Nanobody substitutions against a Corynebacterium CAP domain

A tryptophan on a β-strand is the landmark of this site on a CAP domain-containing protein from Corynebacterium. A neighbouring loop carries an aspartate and a tyrosine, and a helix adds two leucines, a lysine and a glutamate. All structures and binding effects here are computed rather than measured, so they may be mistaken.

Target sequence: MQSIINHINKYRKAHGLRPVRANAALNGLAQDRANQLVRADKLSHRPQHWNHYPANIPAGGENILQAWSDYSDALLVKLWYESPGHRKIMLDPRVKCIGVGVAINSEGKLYAVQNYGR

Starting nanobody: QVQLQESGGGLVQAGGSLRVSCAASGRIDLRYVVAWFRQAPGKEREFLAAMRYTGRTKYGDSVRGRFTISRDYAKNSVDLQLDGLRPEDTAVYYCAAGRYDVPPGDESEYAYWGQGTQVTVSS

Folding the sequences together gives this model.
């Protein structure tokens, strides 16, 4: 998970933005969603994801992705970065912290989740 | 918007080899899987091989061990080496591209198709 955050911060630094810091509660939230997605075998945002955030952390958005497990952390982050909707969330100057979760099924299908906080 | 162009088809004697190439307009990048299919007259289109950007491959059962998919980074192409050719391999060979995360053998998941290149294997 820290590897994904490091790659995200590389893009943020290239855009003149402050890094996002890992947050334990948001990591737990993101990992829980990734586990749900892999069980459902279906890509979908957490319904009203902001309602699951700690009370002291305003929601800064959710990015999700499905891929195959042979994609490296760098390639996963690049897939998000090259998607305009995902990039907008990744490069939001207002976000301060992040949680990341990754789950992989027995066939190598990967689901990854970013949850940002302000 | 990917445009695909096959080349390398032709006439070859049974037991022979050919290499077919799939060139793309622009760069085949991490967002795509590239596959080869073929269709003989009167038959359904058949999956032959696929390669993800990462280099991971999958082969159709009927061509396992005889055909080899590879990527040529210098030419920005995905090639299929056809070895041990038999008359029943006579078909139009199609290159296709789809989203990186689709099941590789399902032709309905491929949005971009080339025009095809004819391979004819004589007895």
């Amino acid at each position: 998970m820290q590897s994904i955050i490091n790659h995200i911060n590389k893009y943020r630094k290239a855009h003149g933005l402050r890094p996002v810091r890992a947050n334990a509660a948001l990591n737990g939230l993101a990992q829980d969603r990734a586990n749900q997605l892999v069980r459902a075998d279906k890509l979908s945002h957490r319904p009203q994801h902001w309602n699951h955030y700690p009370a002291n952390i305003p929601a800064g958005g959710e990015n999700i992705l499905q891929a195959w497990s042979d994609y490296s952390d760098a390639l996963l982050v690049k897939l998000w970065y090259e998607s305009p909707g995902h990039r907008k969330i990744m490069l939001d100057p207002r976000v301060k912290c992040i949680g990341v979760g990754v789950a992989i099924n027995s066939e190598g299908k990967l689901y990854a989740v970013q949850n940002y906080g302000r | 918007q990917v445009q695909l162009q096959e080349s390398g088809g032709g006439l070859v004697q049974a037991g022979g080899s050919l290499r077919v190439s799939c060139a793309a307009s622009g760069r085949i990048d991490l967002r795509y899987v590239v596959a080869w299919f073929r269709q003989a007259p009167g038959k359904e289109r058949e999956f032959l091989a696929a390669m993800r950007y990462t280099g991971r491959t999958k082969y159709g059962d009927s061509v396992r061990g005889r055909f080899t998919i590879s990527r040529d980074y210098a030419k920005n192409s995905v090639d299929l080496q056809l070895d041990g050719l038999r008359p029943e391999d006579t078909a139009v060979y199609y290159c296709a591209a789809g989203r990186y995360d689709v099941p590789p053998g399902d032709e309905s998941e491929y949005a971009y198709w080339g025009q095809g290149t004819q391979v004819t294997v004589s007895s």

Numbering is sequential along each chain, with no antibody scheme applied. At the outset, the nanobody's CDR1 faces the target's helix, CDR2 covers the loop at Asp70 and Tyr71, and CDR3 runs along the strand from Gln66 to Trp68. Each step is made from the best design so far and compared with it.

Step 1. R52S/Y100F is predicted to destabilize the complex severely, and no reliable binding mode emerges. In the starting nanobody, Arg52 of CDR2 lies against the target's Trp68 and forms a salt bridge with Asp70. Tyr100 of CDR3 contacts the target's Ala67, Tyr71 and Leu79, hydrogen bonds to the Gln66 backbone, and bonds through its own backbone to Trp68. Serine lacks arginine's reach and charge, and phenylalanine lacks the hydroxyl, so either loss could be responsible.

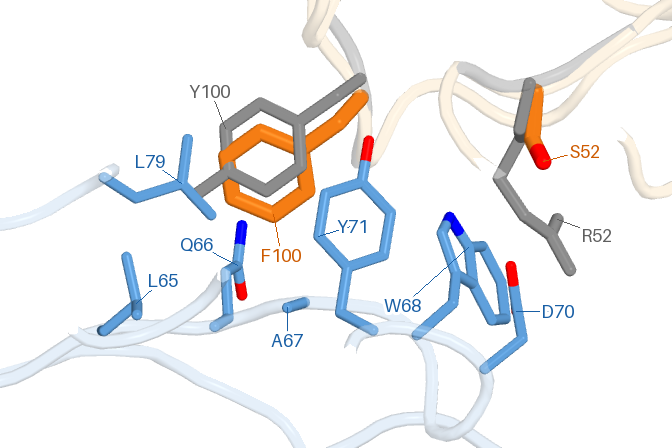
R52S/Y100F laid onto the earlier pose near the target's Gln66, Trp68, Asp70 and Tyr71, with old side chains gray, new ones orange and target residues blue. Only one of the repeated predictions is pictured each time, with dashes for its possible hydrogen bonds; the text counts only contacts that most of the models share.

Step 2. With Y100P/D101G, computed binding drops sharply and the nanobody cannot be placed with confidence. Proline has neither the aromatic ring of Tyr100 nor a backbone NH. Next to it in CDR3, glycine removes the side chain with which Asp101 touches and hydrogen bonds to the target's Gln66. Together they may also reshape the loop where it meets the strand.

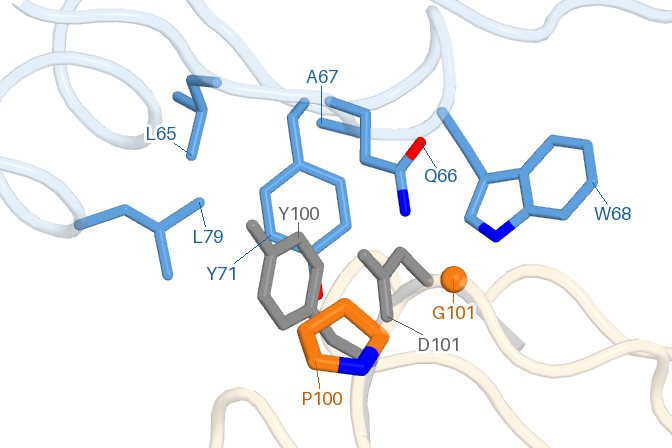
Y100P/D101G laid onto the earlier pose beside the target's Gln66, Ala67, Trp68 and Tyr71.

Step 3. R52K/Y100S is predicted to diminish binding greatly, again without a dependable pose. Lysine keeps the charge that faces the target's Asp70, but lacks the flat guanidinium group suited to lying against Trp68. Serine keeps a hydroxyl, yet is probably too short to reach the Gln66 backbone or fill the space beside Tyr71 and Leu79.

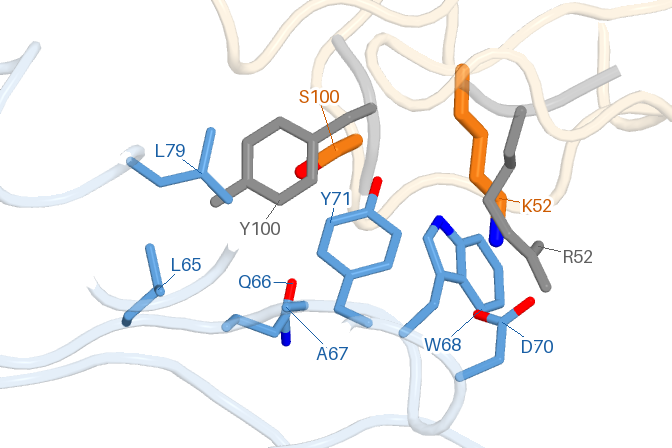
R52K/Y100S with the target's Gln66, Trp68, Asp70, Tyr71 and Leu79.

Step 4. L30I/R56S sends computed binding far down and leaves the docking uncertain. The nanobody's Leu30, in CDR1, rests against Lys78 and Leu79 of the target's helix, and its backbone hydrogen bonds to Tyr71. Isoleucine is just as hydrophobic but branches at the β-carbon, which may crowd this spot. In CDR2, serine shortens the side chain with which Arg56 covers the target's Asp70.

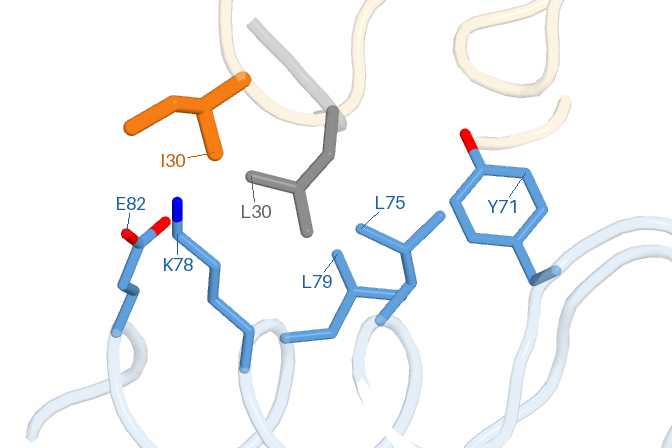
L30I laid onto the earlier pose near the target's Tyr71, Leu75, Lys78 and Leu79.

Step 5. For Y53Q/Y100F, the prediction is a strongly destabilized complex with no settled arrangement. Tyr53 of CDR2 leans on the target's Leu75, and polar glutamine is likely a poorer partner for a leucine. Phenylalanine again removes the hydroxyl at nanobody position 100, so the two effects cannot be separated.

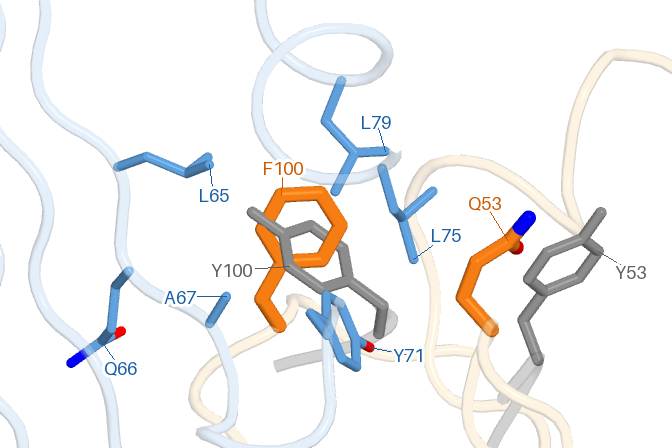
Y53Q/Y100F with the target's Gln66, Tyr71, Leu75 and Leu79.

Step 6. R31I/Y100W is expected to diminish binding steeply, and the model finds no convincing placement. Arg31 of CDR1 only grazes the target's Leu79 and Glu82, though its positive charge may suit the glutamate in a way isoleucine cannot. Tryptophan enlarges the ring at nanobody position 100 while still offering a hydrogen bond donor. The known contacts do not explain so large a loss.

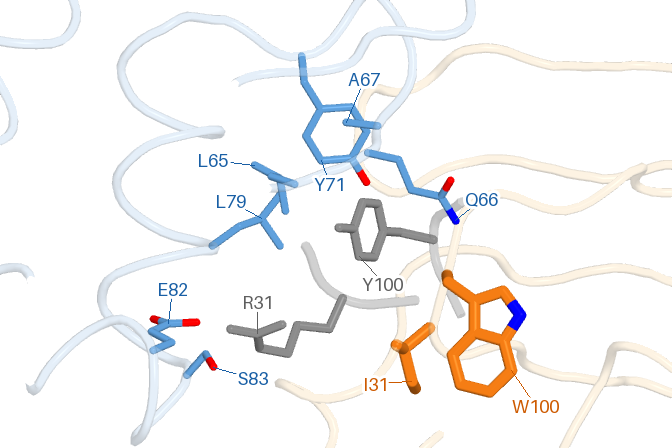
R31I/Y100W laid onto the earlier pose near the target's Gln66, Tyr71, Leu79 and Glu82.

Step 7. Computed binding falls heavily with R52F/D101A, which also lacks a trustworthy pose. Phenylalanine could lie against the target's Trp68, but it cannot replace the salt bridge from Arg52 to Asp70. Alanine, meanwhile, offers the target's Gln66 much less surface than Asp101 does.

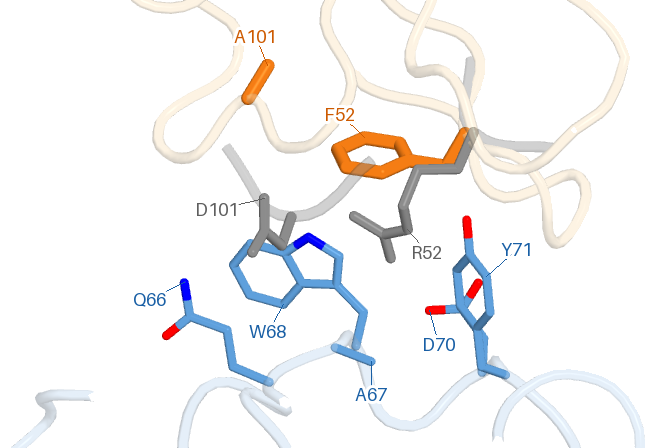
R52F/D101A laid onto the earlier pose beside the target's Gln66, Trp68 and Asp70.

Step 8. Y53L/Y100F is predicted to destabilize the complex badly, leaving its geometry unresolved. Leucine keeps a hydrophobic partner for the target's Leu75, although a smaller one than Tyr53. All three variants with Phe100 have now lost heavily, which suggests that the bond to the target's Gln66 backbone matters, but each carries another substitution too.

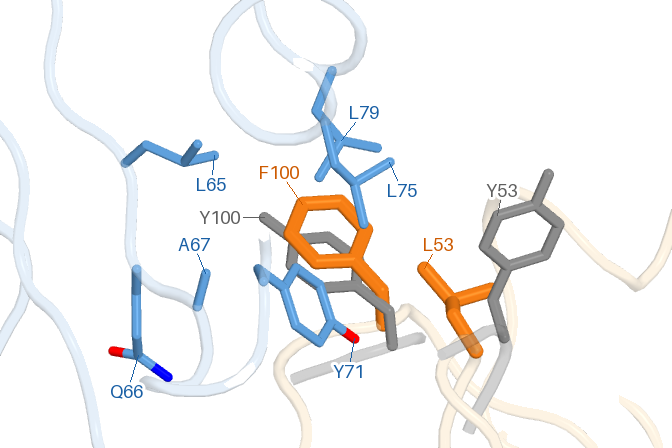
Y53L/Y100F with the target's Gln66, Ala67, Tyr71, Leu75 and Leu79.

Step 9. R56M/D101Y is predicted to boost binding, and becomes the best design so far. The nanobody's Met56 covers the target's Asp70 as arginine did, so that contact needs no positive charge. Tyr101 gives up the aspartate's hydrogen bond to the target's Gln66 but still lies against it. A broad ring may suit the glutamine better, or removing two charges may make the interface cheaper to bury. Both substitutions are carried forward, with the credit undivided.

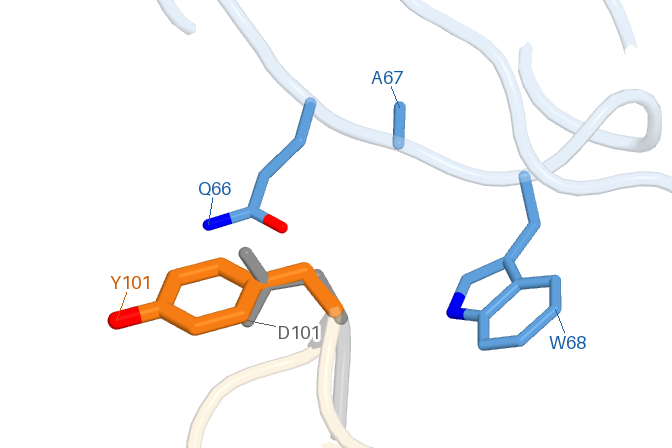
D101Y beside the target's Gln66, Ala67 and Trp68.

Step 10. L30T/Y101F brings a large fall in computed binding. The nanobody's Thr30 touches the target's Leu75 and Lys78 and hydrogen bonds to Glu82, but loses the Leu79 contact and the backbone bond to Tyr71. Phe101 stays against the target's Gln66, and Arg52 picks up a contact with Tyr71. A small polar residue may be a poor trade on this leucine-rich helix face, though the missing hydroxyl at 101 could also contribute.

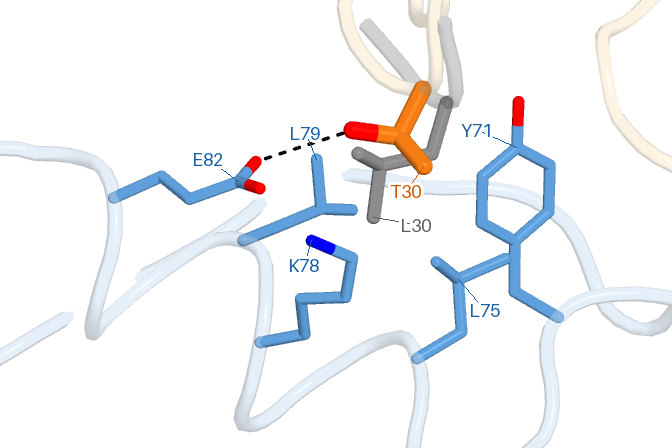
L30T with the target's Tyr71, Leu75, Lys78, Leu79 and Glu82.

Step 11. L30V/Y101F is also predicted to diminish binding greatly. The nanobody's Val30 keeps the backbone bond to the target's Tyr71 and touches Tyr71, Leu75, Lys78 and Leu79, while Phe101 still meets Gln66. These contacts do not account for the drop. The β-branch at 30 and the phenylalanine at 101, both shared with the previous step, are possible causes.

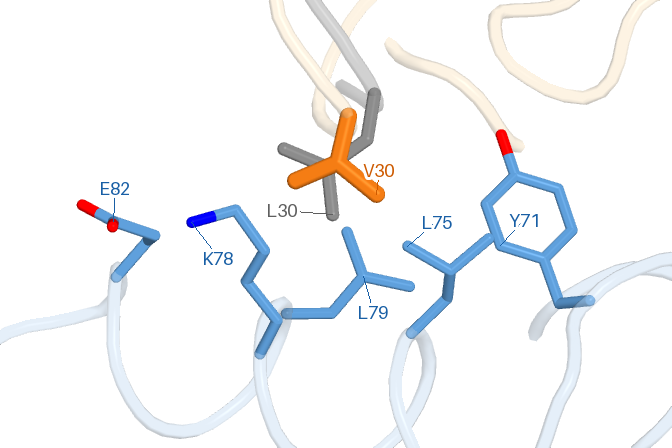
L30V with the target's Tyr71, Leu75, Lys78 and Leu79.

Step 12. With L30F/Y101Q, computed binding goes down, though less steeply. The nanobody's Phe30 holds the backbone bond to the target's Tyr71 and spreads over Leu75, Lys78, Leu79 and Glu82. An unfavorable approach between the nanobody's Asp29 and the target's Glu82 also disappears. Since those changes look helpful, the cost may lie with Gln101, which touches the target's Gln66 without an aromatic face.

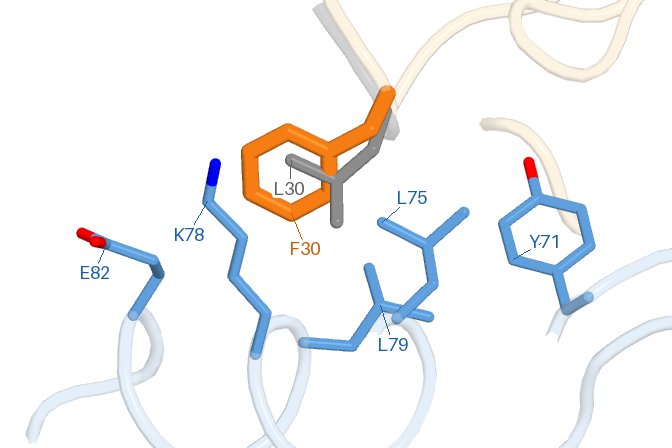
L30F with the target's Tyr71, Leu75, Lys78, Leu79 and Glu82.

Step 13. L30I/R52N is predicted to destabilize the complex substantially. The nanobody's Ile30 touches the target's Leu75, Lys78 and Leu79 but loses the backbone bond to Tyr71. Asn52 stays by the target's Trp68 and hydrogen bonds to Tyr71, yet the Asp70 salt bridge is gone. The nanobody's Thr54 also leaves Asp70, giving up a hydrogen bond, and meets Leu75, while Val33 and Met56 reach Trp68. Those new contacts and relief of the Asp29 repulsion apparently do not make up for the weaker hold on the target's loop.

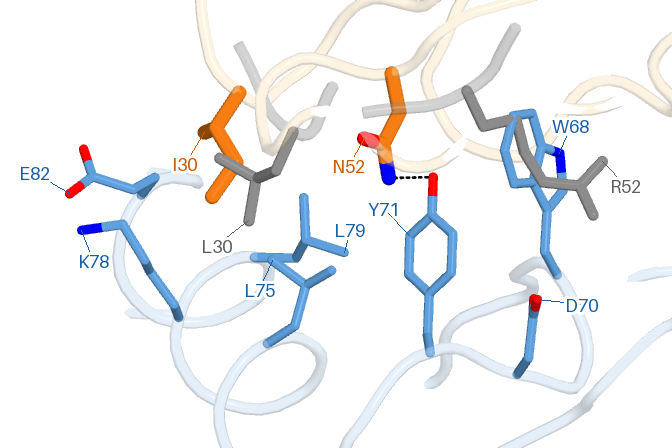
L30I/R52N with the target's Trp68, Asp70, Tyr71, Leu75 and Leu79.

Step 14. L30F/Y100W is predicted to stabilize the complex, and both substitutions are carried forward. The nanobody's Phe30 repeats its broad coverage of the helix, keeps its bond to the target's Tyr71, and Asp29 again clears Glu82. Trp100 preserves the tyrosine's contacts and extends to the target's Leu65, with its indole NH presumably supplying the bond to the Gln66 backbone. The nanobody's Val102 gains a backbone hydrogen bond to Trp68. Each substitution appeared earlier in a losing pair, so either the earlier partners were costly or these two rings work best together.

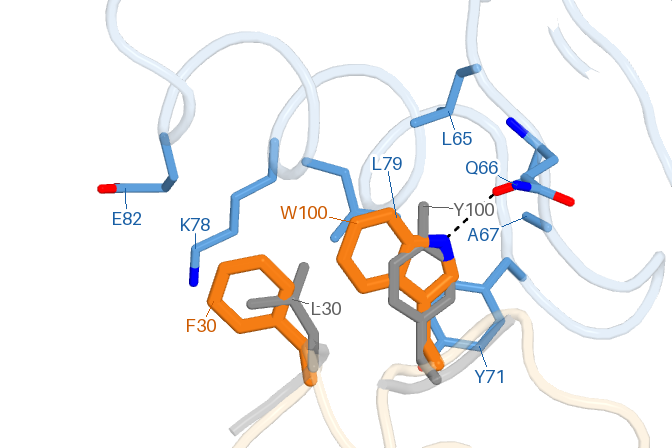
L30F/Y100W with the target's Leu65, Gln66, Tyr71, Lys78, Leu79 and Glu82.

Step 15. Y53T/P103I takes computed binding far down, with no credible pose remaining. Threonine is probably too short to cover the target's Leu75 as Tyr53 does. Pro103 of CDR3 rests against the target's Trp68, and isoleucine gives up a ring that both suits an indole face and restrains the loop. Either change could explain the loss.

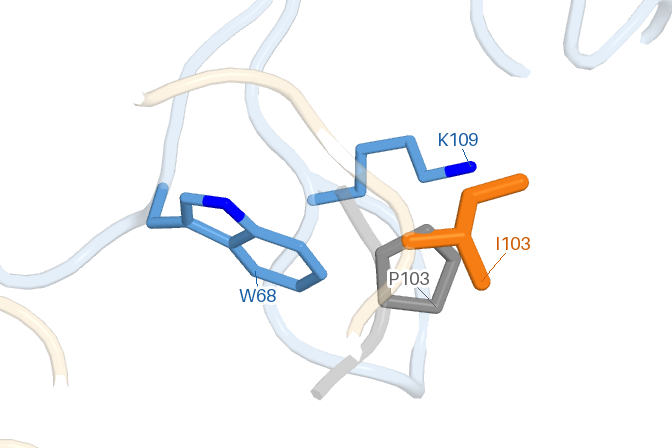
P103I beside the target's Trp68 and Lys109.

The best design overall comes from step 14 and carries L30F/R56M/Y100W/D101Y. Its predicted binding is far better than that of the starting nanobody, although confidence in the modelled interface is only moderate.

Final nanobody: QVQLQESGGGLVQAGGSLRVSCAASGRIDFRYVVAWFRQAPGKEREFLAAMRYTGMTKYGDSVRGRFTISRDYAKNSVDLQLDGLRPEDTAVYYCAAGRWYVPPGDESEYAYWGQGTQVTVSS

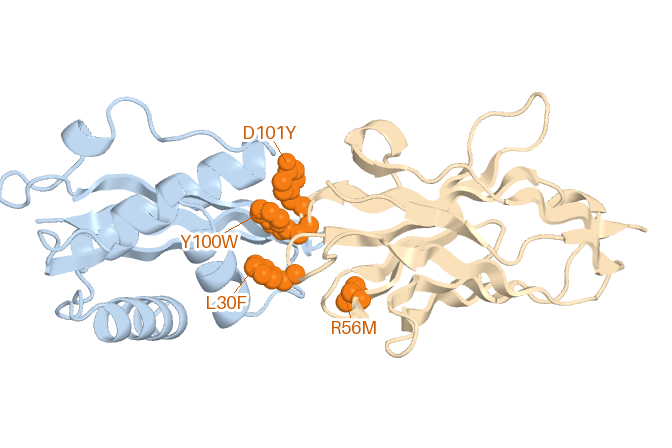
The whole final complex, with the target pale blue, the nanobody pale orange and side chains that differ from the start as orange spheres.

Against this target, the predictions favor large aromatic side chains over the hydrophobic surface, anchored by hydrogen bonds. At nanobody position 100, they favor a ring with a donor for the target's Gln66 backbone, with tryptophan also reaching Leu65. At 30 they favor phenylalanine across the helix, in combination with Trp100, and at 101 tyrosine against Gln66. The backbones of residues 100 to 102 bond to the target's Trp68, with Pro103 resting against it.

In CDR2, the favored design keeps Arg52 and Thr54 holding the target's Asp70 and Tyr53 over Leu75, while uncharged methionine serves at 56. The predictions argue against β-branched residues at 30, replacing Arg52 or Tyr53, and side chains at 100 that are small or lack a donor. Because every substitution was tested in a pair, these preferences remain inferences about the individual positions.